# Minibinder variants against a Paenibacillus WapI family immunity protein

The target was a WapI family immunity protein from Paenibacillus, and the sequence used may be a single domain of it.

Target sequence: MKTIQIIKSDEGLITLTLYSEMSNTEKKNFYETIDAAGIEIKSGNYSVSGVLWISIEDIRLFYIELIEAHKRCKGLAKLNNYEGTLELNIEYKTRGYIEVKGTFRERHDKDNELTFNIKSDQTYLNELVKELNKIFD

The site mixed aromatic and acidic side chains. It took in the target's helical residues F30, Y31, E32, E57 and D58, the strand residue W53, and the loop residues T33, I34, D35, S55, Y82, E83, E106 to D109 and D111. The binder was a helical miniprotein of 78 residues.

Starting binder sequence: GKAELKAKQKRFLKLFSKILYESPEELQPEARKFILKQMFEKGLSYAEAQIQAVRKFPAYRNAASPEMKQLMEEIEAA

Modelled complex:
């Protein structure tokens, strides 16, 4: 079990919990790893604790965009899972501010959806970048 | 046009989600793995991979509504 903290601040929280064993190397193809993750989002008075179906490739694509945006303190990094139930965008704004916003739904065939927006600054993403560097660098 | 294709794909995602979750629990991980394999090994989009899953698994083929079957044809024709 591994926890990736996307953002944690007084404004909100987004956490992924990966339950599958990512260190199991018996499979030859890295992209075949499917993981049912736990997702927790708190934004304002709204919160969810749910399940997210996500691949390692989804997270790798996010990482590539994140390190570029973080280095430049400019641009956008997107985390979209292959099922399309999470849309998460980290936008780097002027003067070092960031905005973490998007949507999460439990299932495409259900009506409920959480829209979240967490405003912060780029320093709150330093630990995320370090954790992802350890995984993908 | 392209906006219309996106709407068809979004509608198909909703319909596929329903039959996936209504299927036997043991089938669901197998279907998800098949879908990912189609995407990574054959370069299919998520919608295209779901279409292949409907054809691959009898449970989904039997559960697919006429609307789903029409959407499958329209998405693949685009």

Every structure and outcome described here came from computational prediction, not from measurement. Each mutant was built on the best design so far, called the incumbent, and compared with it. All changes were made in the binder.

## 1. L36->A

In helix 2 of the binder, L36 lay against the target's I34, S55 and Y82. The alanine mutant scored about level with the starting design, which remained the incumbent. A36 reached only Y82, and the binder's K33 also lost contact with target I34, suggesting that this packing contributed little.

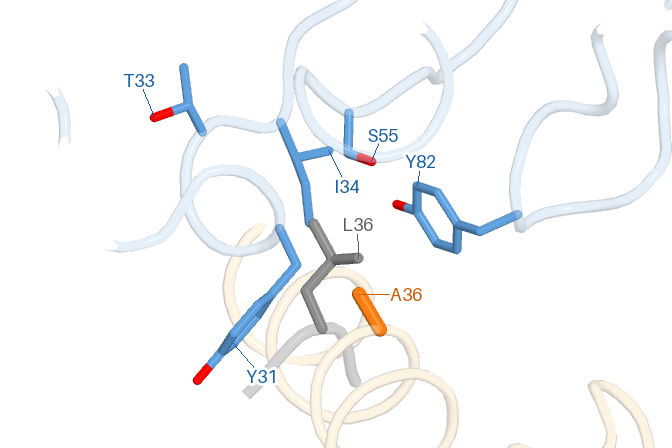
L36->A, with the old side chain in gray, the new one in orange, and target residues Y31, T33, I34, S55 and Y82 in blue. Dashes in these pictures mark polar contacts in a single prediction; the discussion ignores those that don't recur across predictions.

## 2. L13->R

L13, in helix 1, only grazed the target's H108. With arginine there, the mutant scored above the incumbent and replaced it. R13 rested against H108, although binder K33 came away from target I34. The longer side chain probably spanned a gap that leucine could not close.

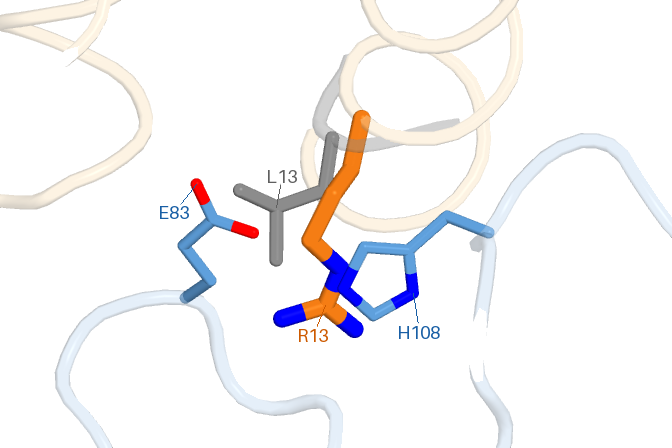
L13->R beside target residues E83 and H108.

## 3. M39->F + F40->W

These neighbors in helix 2 both met target tyrosines, M39 touching Y82 and F40 touching Y31. The mutant scored far below the incumbent. F39 made no lasting contact, W40 lay against target E57, and the binder's K37 and E41 both lost Y31. New contacts, including a hydrogen bond from binder Y46 to target D58, did not compensate. The added bulk may have disturbed how helix 2 sat against Y31.

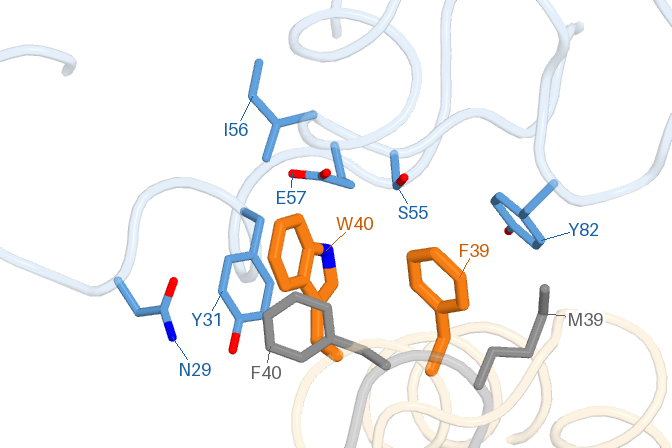
M39->F + F40->W among target residues Y31, S55, E57 and Y82.

## 4. P29->F + L36->K

In helix 2, P29 had no consistent partner, while L36 touched the target's Y31, I34, S55 and Y82. This mutant was expected to be a stronger binder, and both changes were carried forward. F29 settled against target I34, as did binder K33. K36 kept Y31 and Y82, hydrogen-bonded to the target backbone at F30 and T33, and formed a salt bridge with target D35. Lysine plausibly suited this spot because its carbon chain could lie along the rings while its charged tip reached nearby oxygens, though the gain could not be divided between the two changes.

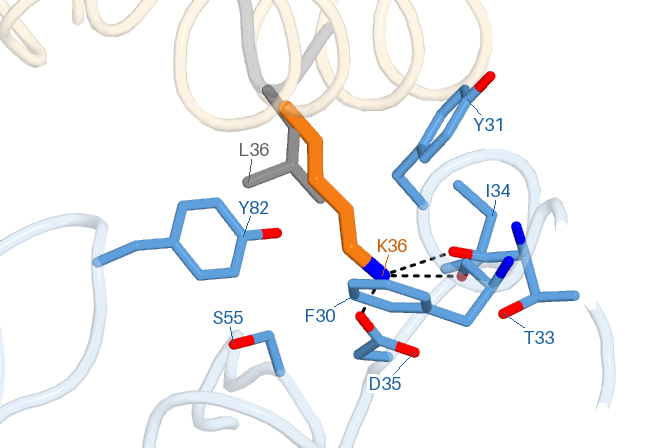
L36->K with target residues F30, Y31, T33, D35 and Y82.

## 5. R32->Q + K33->R

R32, in helix 2, rested on the target's W53 and formed a salt bridge with its E83, while K33 touched target I34. The pair of changes scored below the incumbent. Q32 kept W53 but lost the salt bridge. R33 paired with target D35, and binder F29 moved from I34 to D35. New hydrogen bonds from binder Y21 to W53 and E83 apparently failed to make up for the lost charge pair or the lost I34 packing.

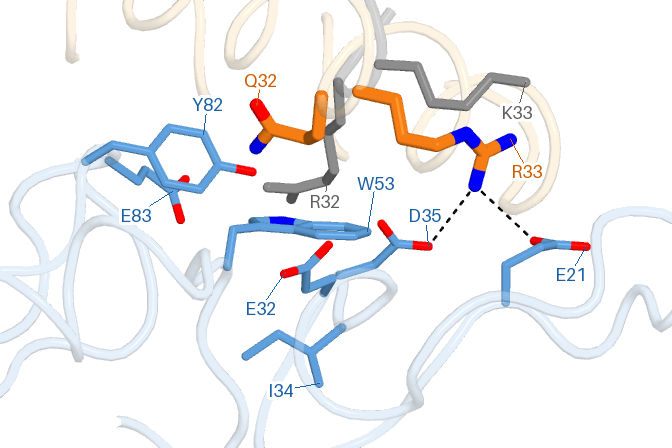
R32->Q + K33->R near target residues I34, D35, W53 and E83.

## 6. Y21->E + E41->F

Y21 of helix 1 leaned on the target's R107, and E41 of helix 2 touched and hydrogen-bonded to its Y31. The result was expected to be a much weaker binder. Both new side chains kept those partners, but F41 could not make the hydrogen bond, and binder K37 gained a salt bridge with target E32. The contacts did not readily explain so large a drop.

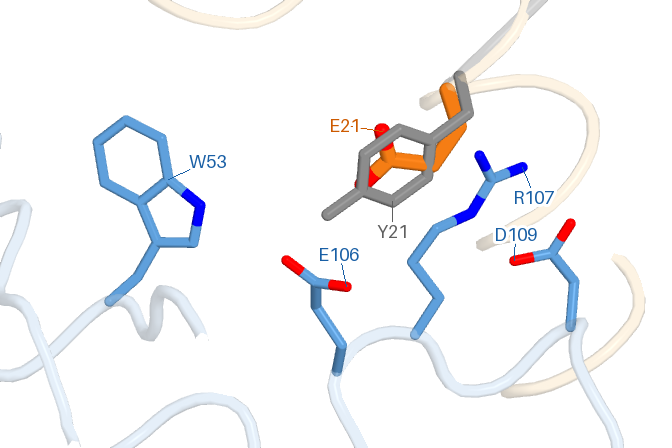
Y21->E with target residues W53, E106, R107 and D109.

## 7. Y21->Q + M39->Y

Before these changes, binder Y21 contacted target R107 and binder M39 contacted target Y82. The mutant scored much the same as the incumbent and was not kept. Q21 and Y39 held the same partners, while added packing elsewhere came with lost hydrogen bonds from the binder's K36 and E41. An aromatic ring at position 21 therefore seemed dispensable, at least in this pairing.

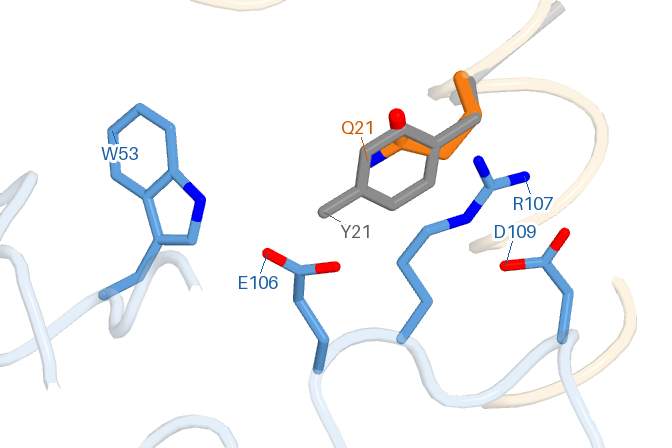
Y21->Q alongside target residues W53, E106, R107 and D109.

## 8. S23->Q + N62->E

Neither S23, in a binder loop, nor N62, in helix 4, was in regular contact with the target. The mutant scored above the incumbent and took its place. Q23 and E62 also stayed off the interface. Binder K36 gained packing against target D35, but other contacts lapsed, including its hydrogen bond to the backbone of target T33. The contacts gave no clear reason for the gain, which may have been indirect.

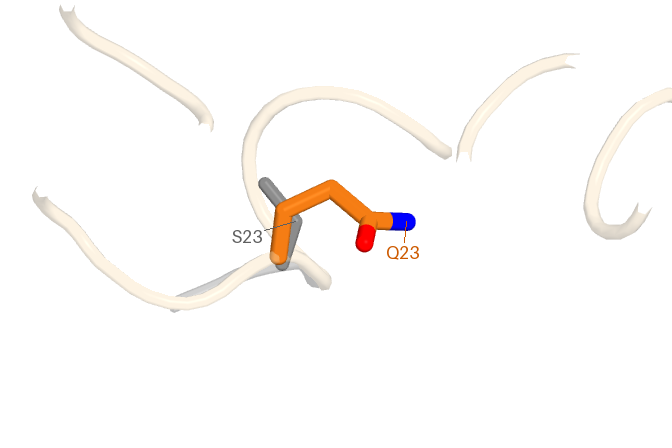
S23->Q, with no target residue near enough to be drawn.

## 9. K36->E + E41->Q

K36 now touched the target's F30, D35 and Y82, with a hydrogen bond to the F30 backbone and a salt bridge to D35. E41 lay against target Y31. A much weaker binder was expected from this pair. E36 touched target S55 and Y82 but made neither polar link, and Q41 lost its contact. Placing a negative charge near D35 was a likely cost, though the change at 41 may have added to it.

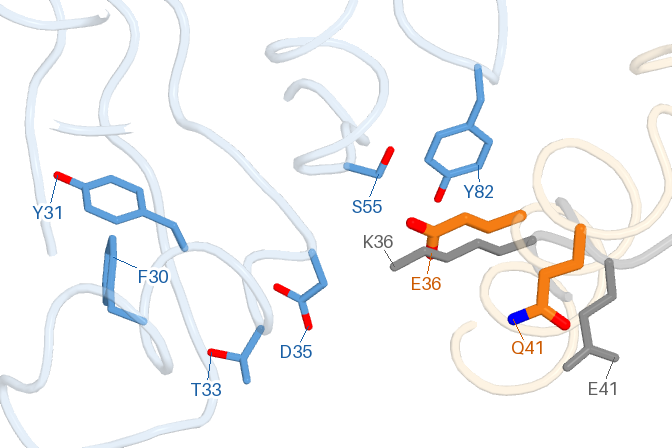
K36->E + E41->Q among target residues F30, Y31, D35, S55 and Y82.

## 10. R32->H + K36->Y

Both old residues formed salt bridges, R32 with the target's E83 and K36 with its D35. The mutant scored below the incumbent. H32 hydrogen-bonded to target W53 and E83 and, through the backbone, to Y82. Y36 lay against target I34, S55 and Y82, while binder F40 lost target F30 and Y31. The new hydrogen bonds and packing seemed a poor exchange for the charge pairs and the F40 contacts.

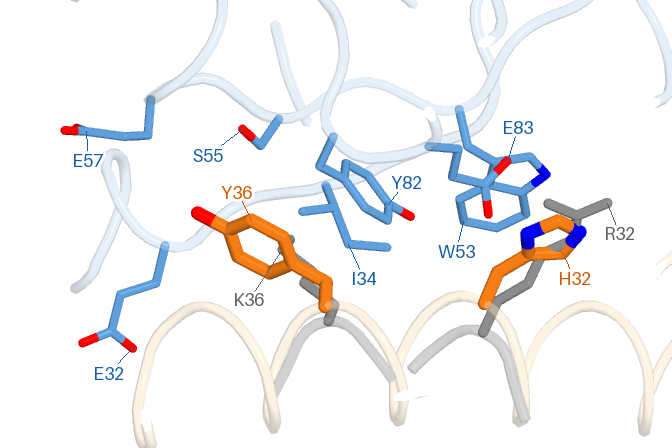
R32->H + K36->Y with target residues I34, W53, S55, Y82 and E83.

## 11. S17->F + R32->E

S17, in helix 1, sat against the target's H108 and D109 and hydrogen-bonded to both the side chain and backbone of D109. R32 engaged target W53 and E83. This mutant scored far below the incumbent. It could not be placed reliably on the target, so its contacts were unknown. Phenylalanine may have been too large for the serine's niche, and glutamate may have repelled E83.

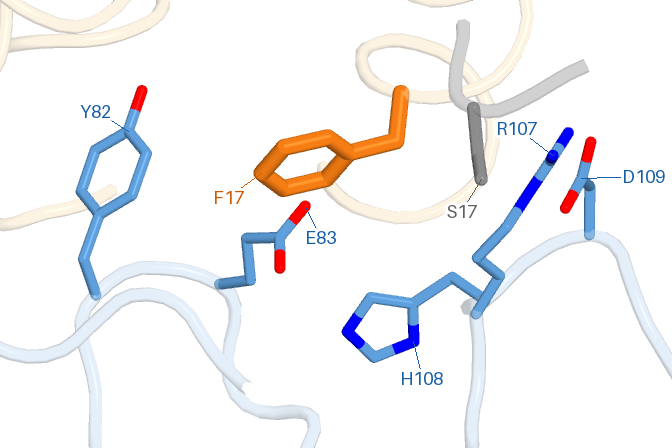
S17->F near target residues E83, R107, H108 and D109.

## 12. F40->M

The ring of F40 sat among the target's F30, Y31, E57 and Y82. Methionine was expected to give a weaker binder. M40 merely brushed E57, and several polar links disappeared, including the salt bridge from binder K14 to target D111. As a lone change, this suggested that a flexible side chain could not stand in for the flat ring in this aromatic patch.

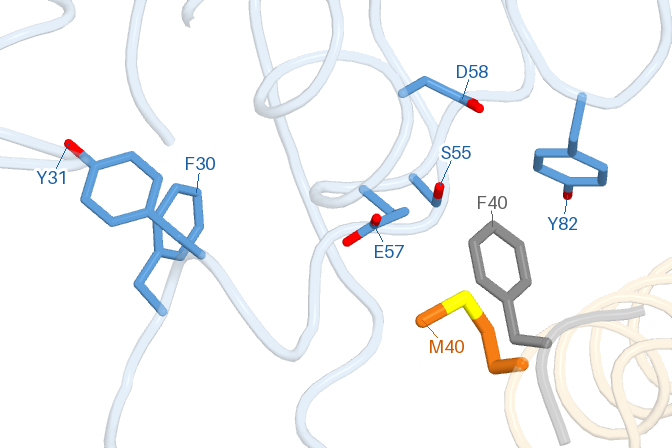
F40->M among target residues F30, Y31, E57 and Y82.

## 13. K36->I

This change replaced the lysine that bonded to the target's F30 backbone and D35 and lay along its Y82. The mutant scored below the incumbent. I36 touched target Y31, I34 and Y82 without any polar link, binder F40 lost F30 and Y82, and binder E41 came close to the like-charged target E32. With nothing else altered, the result pointed to the lysine's charged tip as a useful feature in its own right.

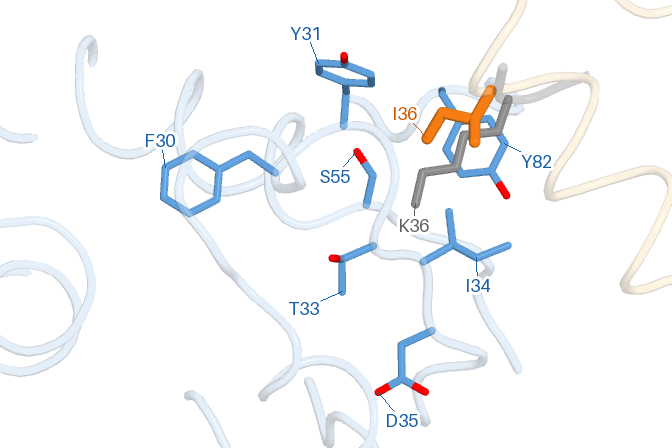
K36->I with target residues F30, Y31, I34, D35 and Y82.

## 14. R32->L + F40->Y

In the incumbent, R32 met the target's W53 and E83, and F40 met its F30, Y31, E57 and Y82. The mutant was expected to be a far weaker binder. L32 retained W53 but had no salt bridge. Y40 kept F30 and E57 and hydrogen-bonded to target S55 and D58, but left Y31 and Y82. The missing charge, the reduced aromatic packing or both could have been responsible.

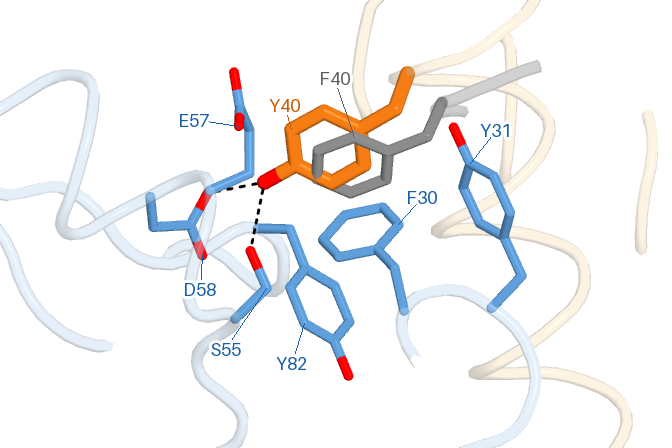
F40->Y beside target residues F30, Y31, S55, E57, D58 and Y82.

## 15. K36->A + F40->K

One helical turn apart, K36 and F40 shared the target's F30 and Y82, with K36 also reaching D35 and F40 reaching Y31 and E57. Together the changes scored below the incumbent. A36 touched only Y82, while K40 lay along Y31 and formed a salt bridge with E57. That new charge pair apparently did not repay the loss of the ring and of the polar links at 36.

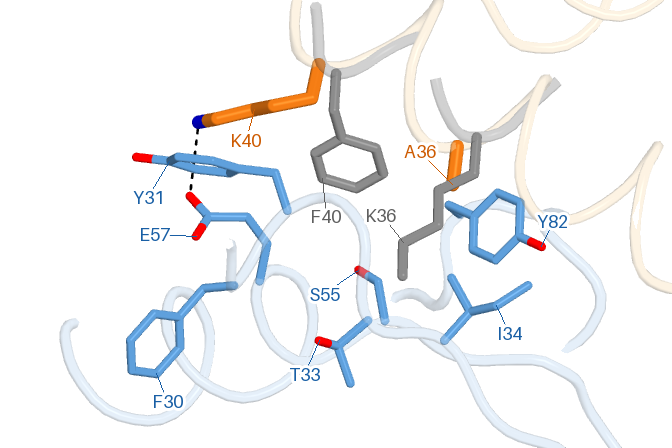
K36->A + F40->K with target residues F30, Y31, E57 and Y82.

## 16. L20->M

L20 lay in helix 1 without a persistent target contact. The methionine mutant scored about even with the incumbent, which was retained. M20 found no partner either, as might be expected for a conservative swap outside the contact surface.

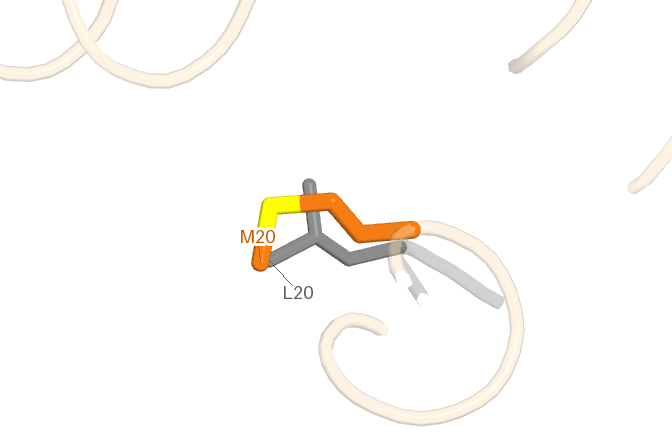
L20->M, with no target residue within drawing range.

## 17. S17->L + F40->W

S17 hydrogen-bonded to the target's D109, and F40 occupied the patch formed by its F30, Y31, E57 and Y82. A far weaker binder was predicted. No dependable placement on the target emerged, so any explanation was tentative. Leucine could not make the serine's side-chain hydrogen bonds, and both replacements added bulk where there may have been little room.

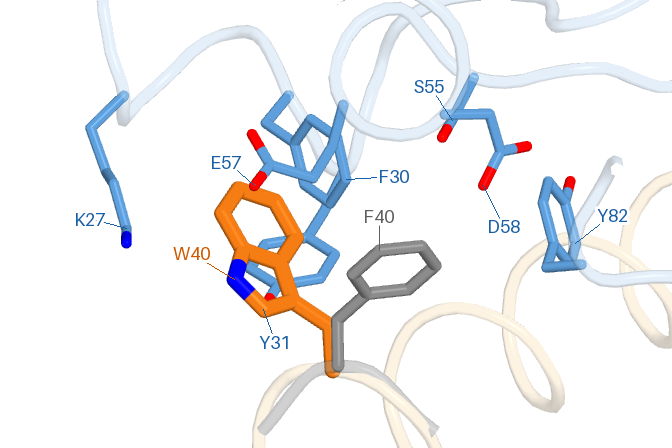
F40->W, with the mutant laid onto the incumbent's pose, among target residues F30, Y31, E57 and Y82.

## 18. R13->L + F40->P

R13 rested on the target's H108, while F40 contacted its F30, Y31, E57 and Y82. The mutant scored far below the incumbent. L13 still touched H108, but P40 had no stable contact and the binder shifted on the target. Binder K36 lost F30, and binder K14 lost its salt bridge with target D111. Proline removed the aromatic ring and may have distorted helix 2, though the return to leucine at 13 probably cost something too.

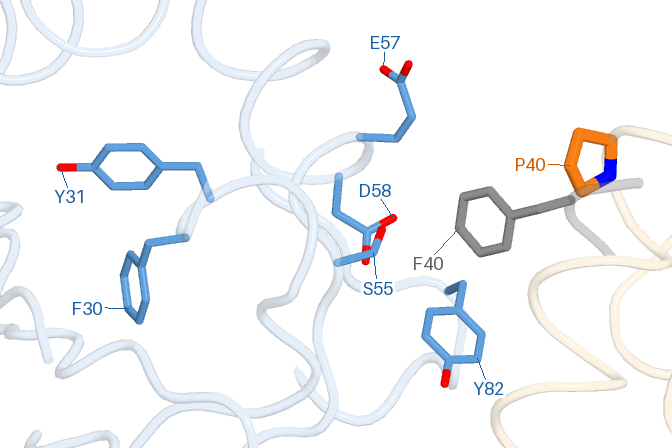
F40->P near target residues F30, Y31, E57 and Y82.

## 19. K18->N + K36->N

K18, in helix 1, lay against the target's D109, and K36 bonded to its F30 backbone and D35. With two asparagines, the design was expected to be a much weaker binder. N18 gained a hydrogen bond to D109 and N36 one to the backbone of target Y31, but the D35 salt bridge vanished and binder F40 lost target F30 and Y82. Short, neutral side chains probably served this acidic surface less well than lysines.

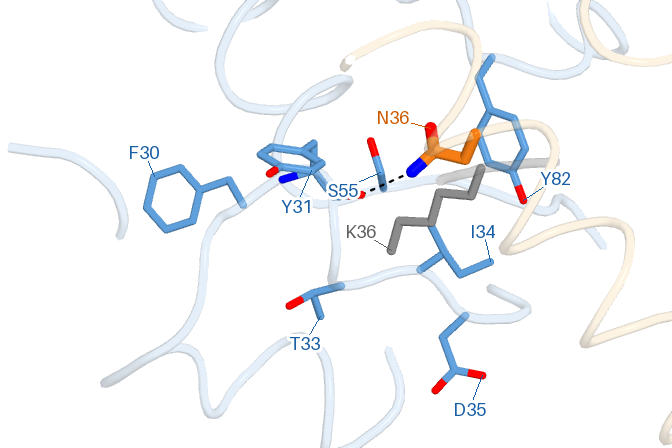
K36->N with target residues F30, Y31, I34, D35 and Y82.

## The final design and what the target wanted

The best design was mutant 8, which carried L13->R + S23->Q + P29->F + L36->K + N62->E. It scored far above the starting design, and its interface was predicted with confidence.

Final binder sequence: GKAELKAKQKRFRKLFSKILYEQPEELQFEARKFIKKQMFEKGLSYAEAQIQAVRKFPAYREAASPEMKQLMEEIEAA

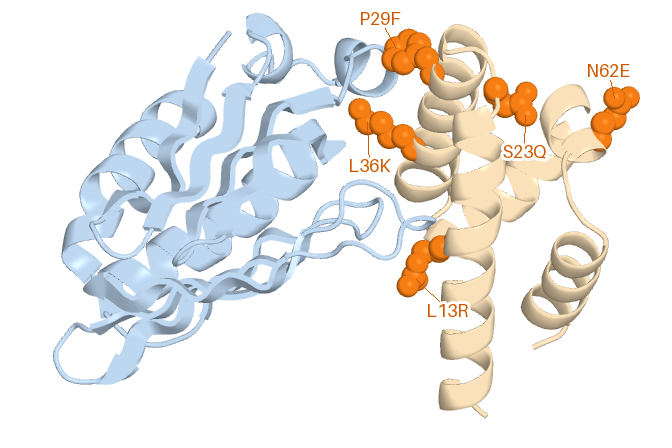
The whole final complex, with the target in pale blue, the binder in pale orange, and side chains that differ from the start as orange spheres.

On binder helix 2, the predictions favored long, positively charged side chains together with a phenyl ring. Lysine at 36 reached the target's D35 and F30 backbone, and phenylalanine at 40 sat among its F30, Y31, E57 and Y82. Single changes supported both choices. Arginine at 32 joined target W53 and E83, and every mutant lacking it scored lower, although each carried a second change.

On helix 1, the predictions favored arginine over leucine at 13, against target H108. A small hydrogen-bonding residue at 17 appeared to suit target D109, on the evidence of paired changes only. The binder's K14, K18 and Y21 completed the contact with that target loop. Binder Q23, F29 and E62 arrived in paired changes and had no steady contact in the final complex, so their individual value stayed uncertain.

The predictions argued against bulky residues at 17, against removing or reversing the positive charge at 32 or 36, and against every tested replacement for F40. Extra hydrogen bonds did not rescue mutants that gave up these salt bridges or the aromatic packing.